The target was an AsnC family transcriptional regulator from Rhodobacterales.

Target sequence: MTCVFVQVRWKPGLTYRVAEQIVLREIHSELYSTSGAFDLLMKLYIPEGADVGKYINDHLLDIPGIERTLTTPTFKAF

Starting nanobody: QVQLVETGGGLVQAGGSLRLSCAASGNIDSIVRMGWFRQAPGKQRELVAAIDRGGGIDYADSVKGRFTISRDNTKGSVYLQMNSLKPEDTAVYYCAALAEDRGGRLDAYWGRGTQVTVSS

Folding the sequences together gives this model.
Amino acid sequence: MTCVFVQVRWKPGLTYRVAEQIVLREIHSELYSTSGAFDLLMKLYIPEGADVGKYINDHLLDIPGIERTLTTPTFKAF
Amino acid sequence: QVQLVETGGGLVQAGGSLRLSCAASGNIDSIVRMGWFRQAPGKQRELVAAIDRGGGIDYADSVKGRFTISRDNTKGSVYLQMNSLKPEDTAVYYCAALAEDRGGRLDAYWGRGTQVTVSS
Repeated sequence: MTCVFVQVRWKPGLTYRVAEQIVLREIHSELYSTSGAFDLLMKLYIPEGADVGKYINDHLLDIPGIERTLTTPTFKAF
Repeated sequence: QVQLVETGGGLVQAGGSLRLSCAASGNIDSIVRMGWFRQAPGKQRELVAAIDRGGGIDYADSVKGRFTISRDNTKGSVYLQMNSLKPEDTAVYYCAALAEDRGGRLDAYWGRGTQVTVSS
């Protein structure tokens, strides 16, 4: 399993509905509310050898209200 | 650290009404969103209605105009008034809460569910 972090920005003026939809997908190990350029930080594990970009698109793309994401794959823990 | 208890489910004829209640206990100050989900046999759990701490409300399209979510700001309680019930509303209804701790960690909590059965 490969550890990946995804930062999520939702459209302004609104609700925790994006966080709720992520929780329903049950794909994350941890989810945090954040401030600044993004609203959420998500930690998840992706199957070894999977295309990270495709995996994120397939599991998050259809959630209404996402404005943008930033995906940070990891390679090793120190 | 949040416990949710649903009441108000039951059997009702089509066109009838039910009112569901959900009482939250524990760390209710951490709750940022509460609402109702439902799951019919063989189907995925779906949002019915939810209300944010700031008052924003979401409804599923299938229930708009028939169901009304409300909350008691002082008790951490949420209610679902269900009018004009149809057989397709038959499901187990779950109360859900999204909580945010002091560190910003988001977690979901679920009630045990209450059965709603709408006969034709």

All structures and outcomes here were predicted by computation, and none was measured.

## Design 1

With D58→L, R105→N and L106→F, the nanobody was predicted to associate far less readily than the starting sequence, which remained the working design. Binder D58 and R105 had formed salt bridges with target R17 and E30, while L106 lay against the target strand at L31 and S33. The variant could not be placed reliably, so the cost of removing those charges is an inference.

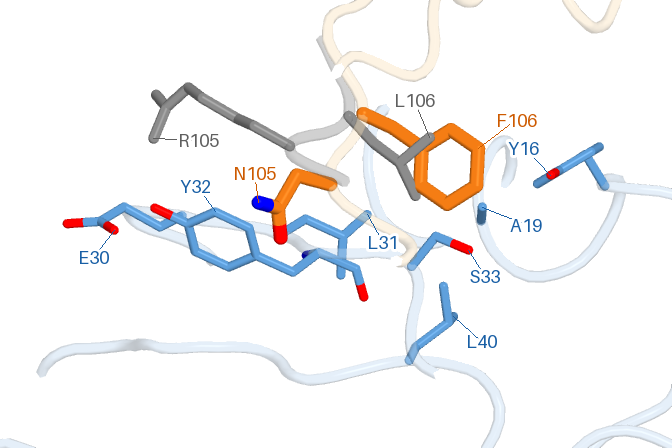
L106→F and R105→N laid onto the earlier pose, with old side chains gray, new ones orange and target residues, including E30, L31 and Y32, blue. Each close-up shows one of several predicted models, with close polar atoms joined by dashes; the text follows the consensus of the predictions, so the two can differ.

## Design 2

For L98→I, E100→D and L106→W, the predicted binding verdict was strongly unfavorable. In the binder's CDR3 loop, L98 had rested on target Y16, and E100 had hydrogen-bonded to target Y16 and S33. No dependable pose emerged to show whether the altered branching, shorter acid or larger ring was responsible.

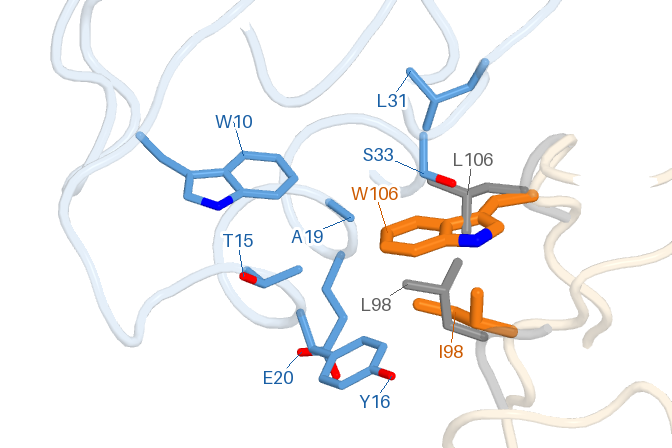
L106→W and L98→I near target Y16, L31 and S33.

## Design 3

The modelled interface for D52→E, R53→K and A99→T was better, and this became the working design. Binder E52, one carbon longer than aspartate, kept the hydrogen bond to the backbone of target Y16 and leaned on Y16 in place of T15. Binder L98 also gained contact with target V23. Neither K53 nor T99 touched the target steadily, though indirect contributions remained possible.

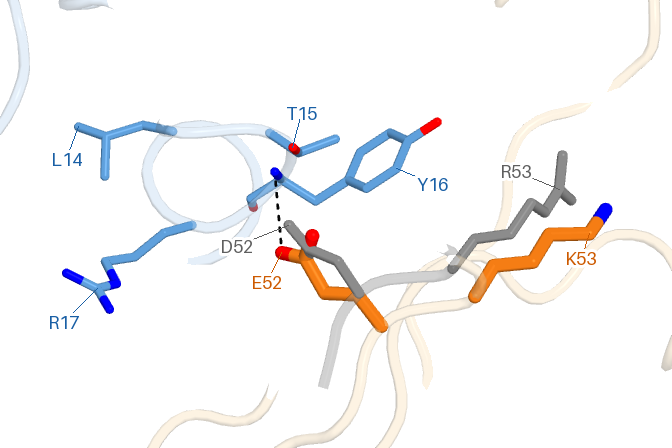
D52→E and R53→K beside target T15, Y16 and R17.

## Design 4

Adding G54→D, A96→V and G104→H gave a binder expected to associate more readily, and all three were carried forward. Binder H104 kept glycine's backbone hydrogen bond with target S33 and added packing against it, which may have helped. Binder D54 only grazed target T15, V96 made no lasting contact, and E100 lost its hydrogen bond to target S33.

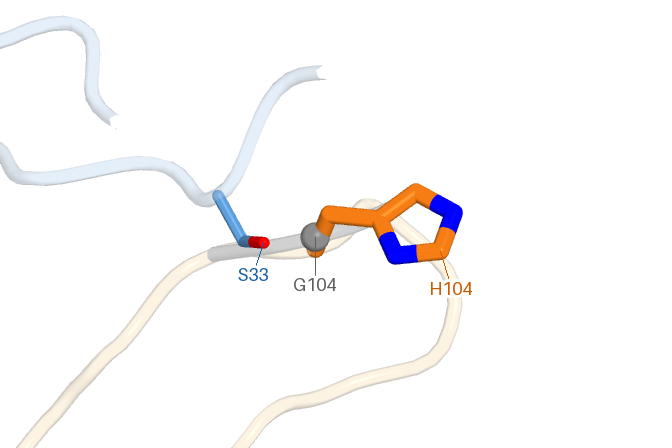
G104→H beside target S33.

## Design 5

Looking at L98→F, E100→L and R105→K, the computed verdict on binding was far worse. Binder F98 met target E20 and V23 but left Y16, and L100 could not replace glutamate's hydrogen bond to that tyrosine. Binder K105 stayed on target Y32 without the salt bridge to E30, so keeping a charge did not guarantee keeping its partner.

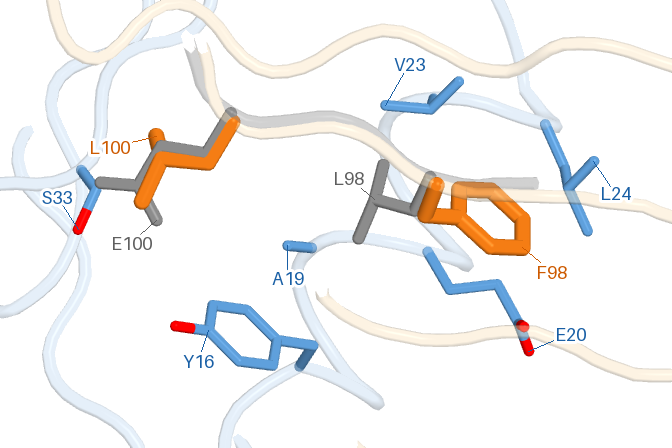
L98→F and E100→L among target Y16, E20, V23 and S33.

## Design 6

The predicted interface for R33→Y, E52→D and H104→G fell far below that of the working design. Binder Y33 replaced a salt bridge to target E20 with a hydrogen bond. By this stage, binder E52 had been bonding to the backbone of target T15, Y16 and R17, a stretch the shorter D52 hardly reached. Binder G104 gave up packing on target S33, although E100 regained its bond there.

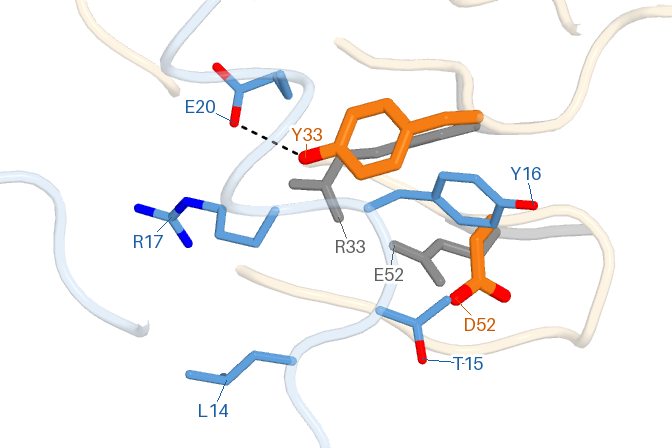
R33→Y and E52→D near target T15, Y16, R17 and E20.

## Design 7

The E52→I, L98→G and E100→P variant was modelled as associating far less readily. It had no trustworthy pose, but chemistry suggests several costs. Isoleucine's side chain cannot accept hydrogen bonds from the target backbone, glycine offers nothing to cover target Y16 and V23, and proline restricts the loop while removing a bond to Y16.

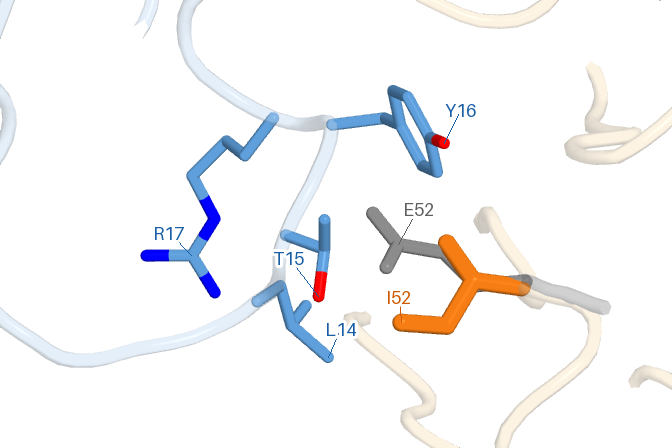
E52→I laid onto the earlier pose, beside target T15, Y16 and R17.

## Design 8

For V32→F, R33→Y and G103→S, the predicted binding verdict was favorable, making this the working design. The pose shifted, and binder Y33 and L98 both lay against target E20 and L24. Binder F32 brushed target E20, where valine had rested on Y16, and S103 stayed marginal. Binder E52 lost its bond to the target Y16 backbone and moved near the like-charged E20.

Better coverage of the target helix's hydrophobic surface may have outweighed that repulsion and the lost R33 salt bridge. R33→Y had also appeared in design 6, a reminder to judge a mutation together with its companions.

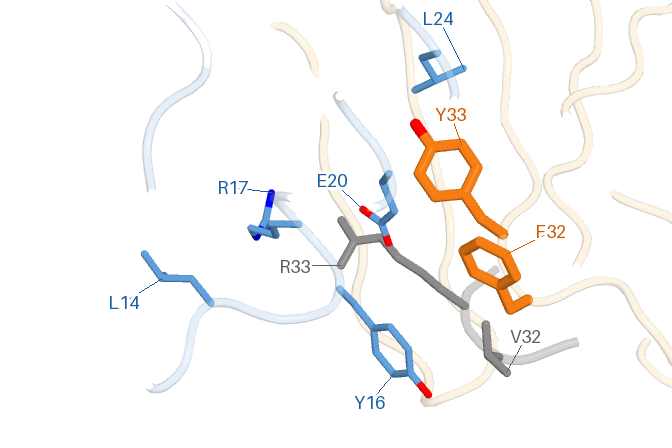
R33→Y and V32→F near target Y16, E20 and L24.

## Design 9

The computed interface for M34→R, I57→L and R102→P was about equal to that of the working design, which was retained. Binder positions 34 and 102 had no steady target contact before or after. The binder lost a faint touch between position 57 and target R17, while its L106 gained contact with target S33.

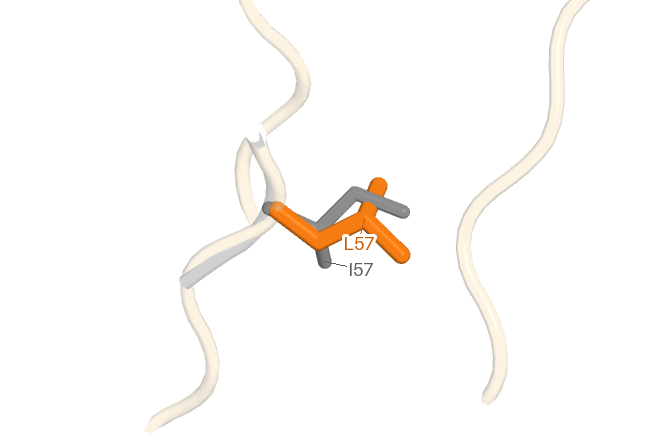
I57→L, with no target residue close enough to be drawn.

## Design 10

With E52→Q, L98→N and R105→L, predicted association was far weaker. Binder Q52 removed the like-charge pairing and hydrogen-bonded to target R17. However, binder N98 put a polar amide against target V23 and L24, and L105 lost arginine's bond to the target S29 backbone. Those costs may have exceeded the gains, which included a bond from N98 to the target E20 backbone.

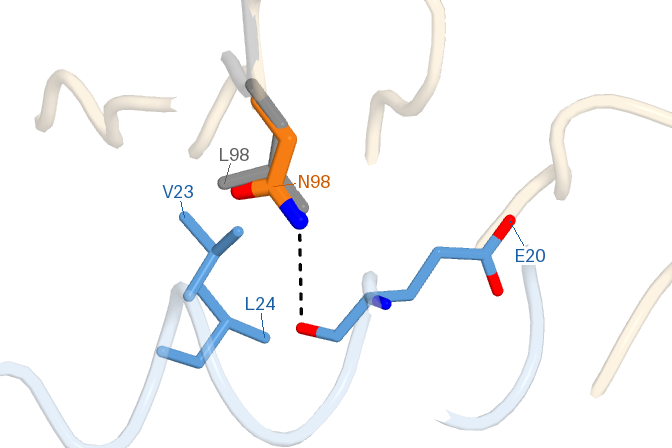
L98→N beside target E20, V23 and L24.

## Design 11

Looking at D54→R, L98→S and L106→Y, the expected effect on binding was strongly unfavorable. The two binder leucines had together covered target V23, L24 and L31, whereas D54 was peripheral. A small polar serine and a bulky tyrosine plausibly suited that surface poorly, but there was no reliable pose to confirm it.

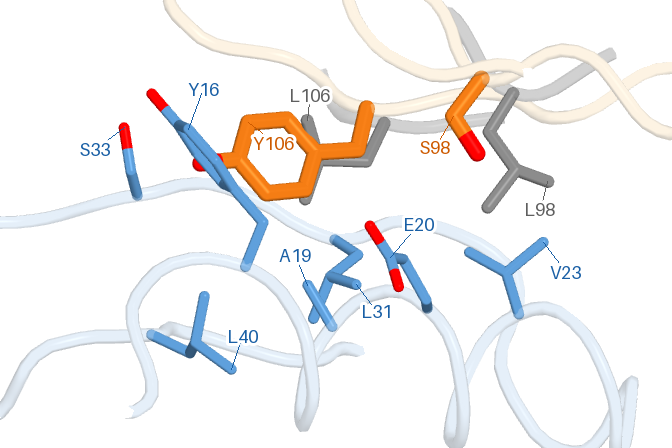
L106→Y and L98→S near target E20, V23 and L31.

## Design 12

The modelled interface for Y33→W, L98→R and L106→M was far worse than the working design's. These mutations enlarged the ring that had lain on target L24, introduced a charge where leucine had met V23 and L24, and gave target L31 a more flexible partner. The variant's placement was too uncertain to separate these effects.

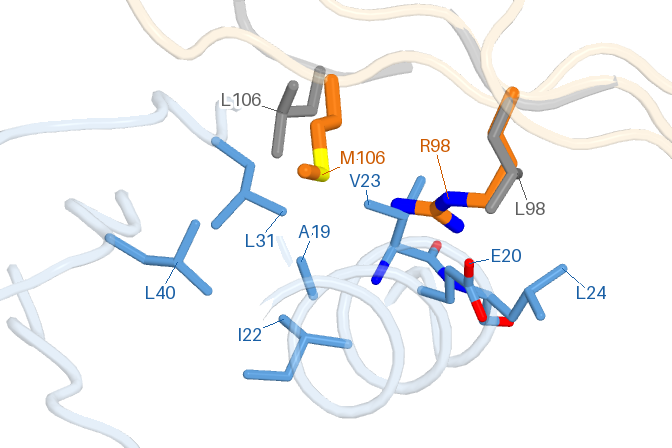
L106→M and L98→R laid onto the earlier pose, near target V23, L24 and L31.

## Design 13

The F32→I, D58→L and D107→Y variant was predicted to associate far less readily. Binder L58 still touched target R17 but could not form a salt bridge. In a shifted pose, binder I32 settled on target Y16, binder Y33 left target L24, and Y107 found no steady partner. Losing the charge pair and the L24 contact may both have mattered.

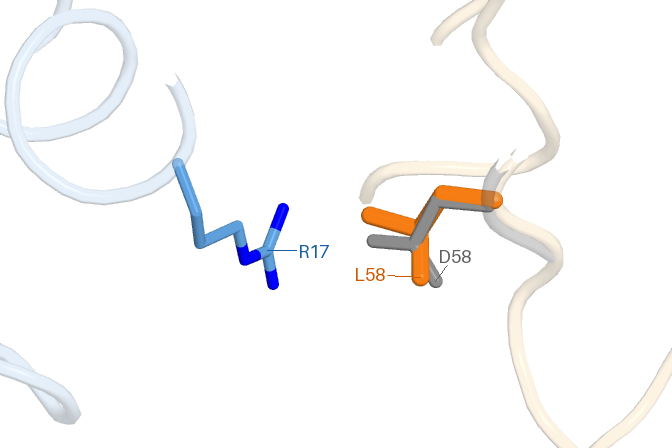
D58→L beside target R17, with the old binder laid onto the new pose.

## Design 14

For F32→Y, Y33→K and E100→M, the computed binding verdict was strongly unfavorable. Binder F32 and E100 had only skimmed the target, while Y33 had covered target E20 and L24. Losing that ring is a plausible cause, although the variant yielded no credible pose to inspect.

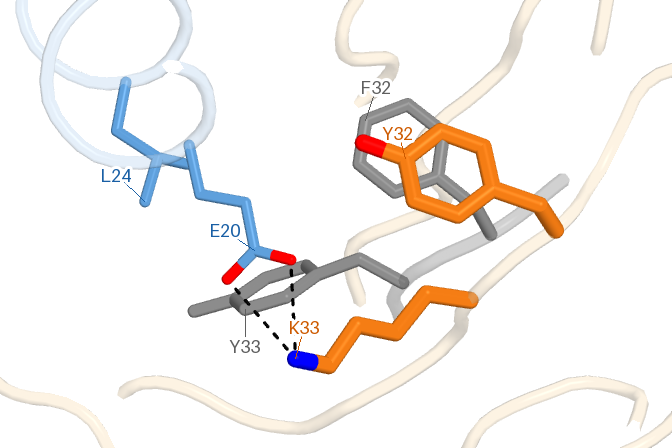
Y33→K and F32→Y near target E20 and L24.

## Design 15

The predicted interface for F32→Y, E100→S and R105→W was far poorer. Binder R105 had lain along target Y32 while bonding to the S29 backbone, a combination that rigid tryptophan might struggle to reproduce. With the pose unresolved, the contacts could not settle the cause.

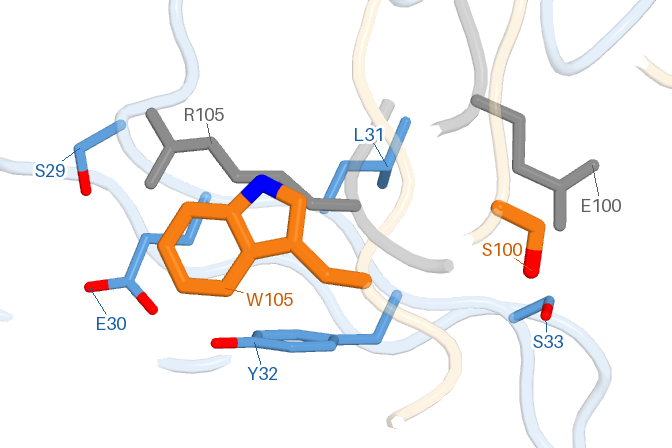
R105→W and E100→S near target S29, Y32 and S33.

## Design 16

With E52→D, I57→L and D58→G, the binder was expected to associate less readily. Binder D52 remained near the negative charge of target E20 but no longer packed against it, and G58 lost the salt bridge to target R17. Binder L57 stayed marginal, which points tentatively to the other two mutations.

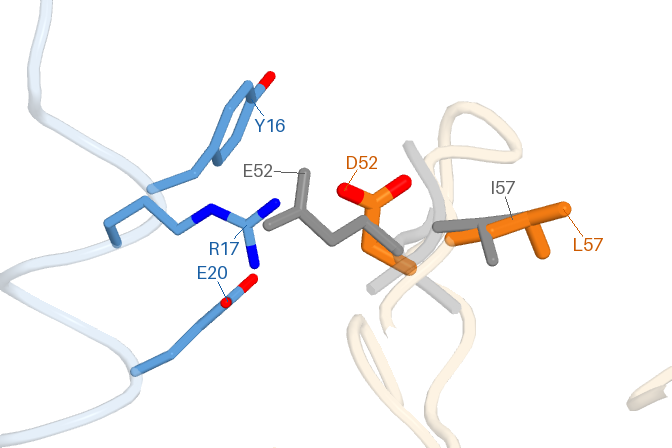
E52→D and I57→L near target Y16, R17 and E20.

## Design 17

Looking at E52→Y, I57→Q and L106→Q, the modelled verdict on binding was far worse. Binder Q106 kept leucine's contacts, but set a polar group against hydrophobic target V23 and L31, probably at a cost in shedding water. Binder Y52 gained target Y16 and a hydrogen bond to E20, while binder Y33 left target L24 and Q57 made no steady contact.

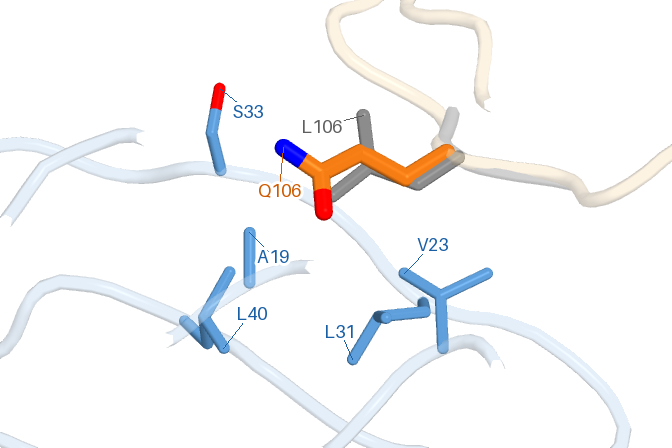
L106→Q among target V23, L31 and L40.

## Design 18

The computed interface for Y33→F, D58→N and S103→G was worse than the working design's. Binder F33 preserved the packing on target E20 and L24, and position 103 still just grazed target Y32. The clearest change was that neutral N58 lost the salt bridge to target R17, suggesting that the charge mattered.

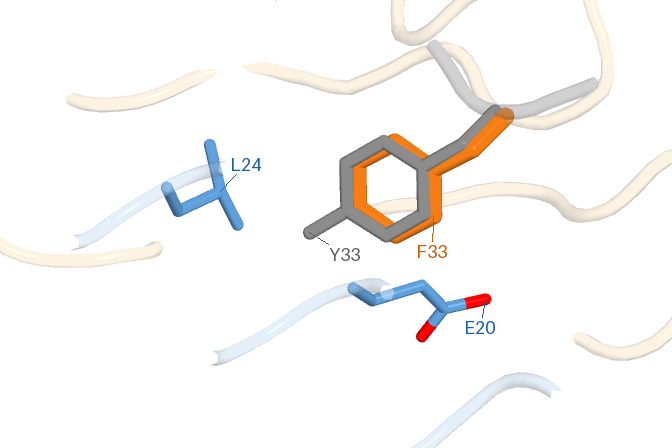
Y33→F beside target E20 and L24.

## Design 19

The Y33→R, D107→Y and A108→Y variant was predicted to associate far less readily. Binder R33 recovered its salt bridge to target E20 but lacked tyrosine's contact with L24. As the pose shifted, binder Y108 met target E20 and V23, binder L98 left E20, and Y107 had no steady partner. The new contacts apparently did not compensate for the rearrangement.

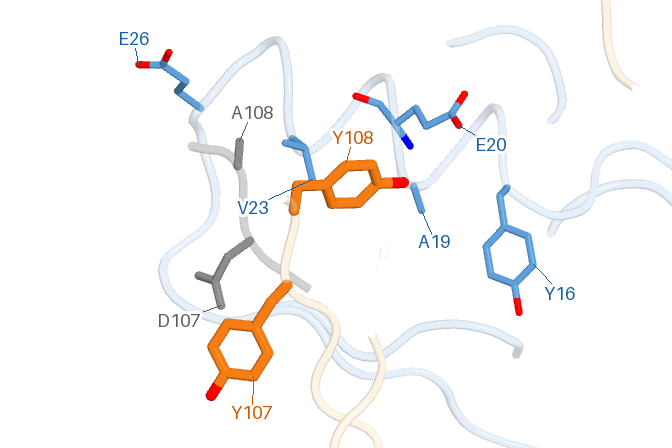
A108→Y and D107→Y near target E20, V23 and E26.

## The final design

Design 8 was the best overall, with a confidently modelled interface and predicted binding far better than at the start. It combined D52→E, R53→K and A99→T from design 3, G54→D, A96→V and G104→H from design 4, and its own V32→F, R33→Y and G103→S.

Final sequence: QVQLVETGGGLVQAGGSLRLSCAASGNIDSIFYMGWFRQAPGKQRELVAAIEKDGGIDYADSVKGRFTISRDNTKGSVYLQMNSLKPEDTAVYYCVALTEDRSHRLDAYWGRGTQVTVSS

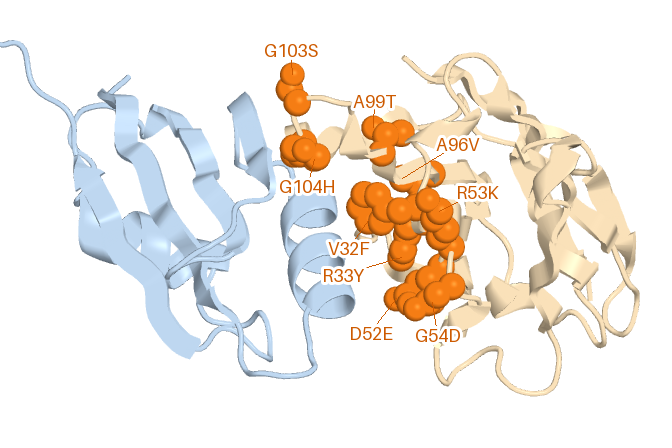
The whole final complex, with the target pale blue, the binder pale orange and side chains that differ from the start as orange spheres.

## What the predictions favored

Because mutations always came in threes, preferences at single positions are inferences. The predictions favored leucine at binder positions 98 and 106, covering target V23, L24 and L31. In the final pose, an aromatic Y33 joined binder F37, V96 and W110 around target L24, with W110 also hydrogen-bonding to target E26.

Around that core, they favored an acidic binder D58 opposite target R17, and backbone pairing of binder H104 and L106 with target S33 and L31. Arginine suited binder position 105, reaching both target Y32 and the S29 backbone. Glutamate was retained at binder position 52 despite nearby target E20, since no design that replaced it did better.

The predictions argued against polar or reshaped replacements for the two leucines, removing the charge at 58, and replacing R105. Every design that changed binder E100 also fared far worse, though its final contact was slight. New hydrogen bonds were no sure gain when they came at the expense of hydrophobic packing or the salt bridge to target R17.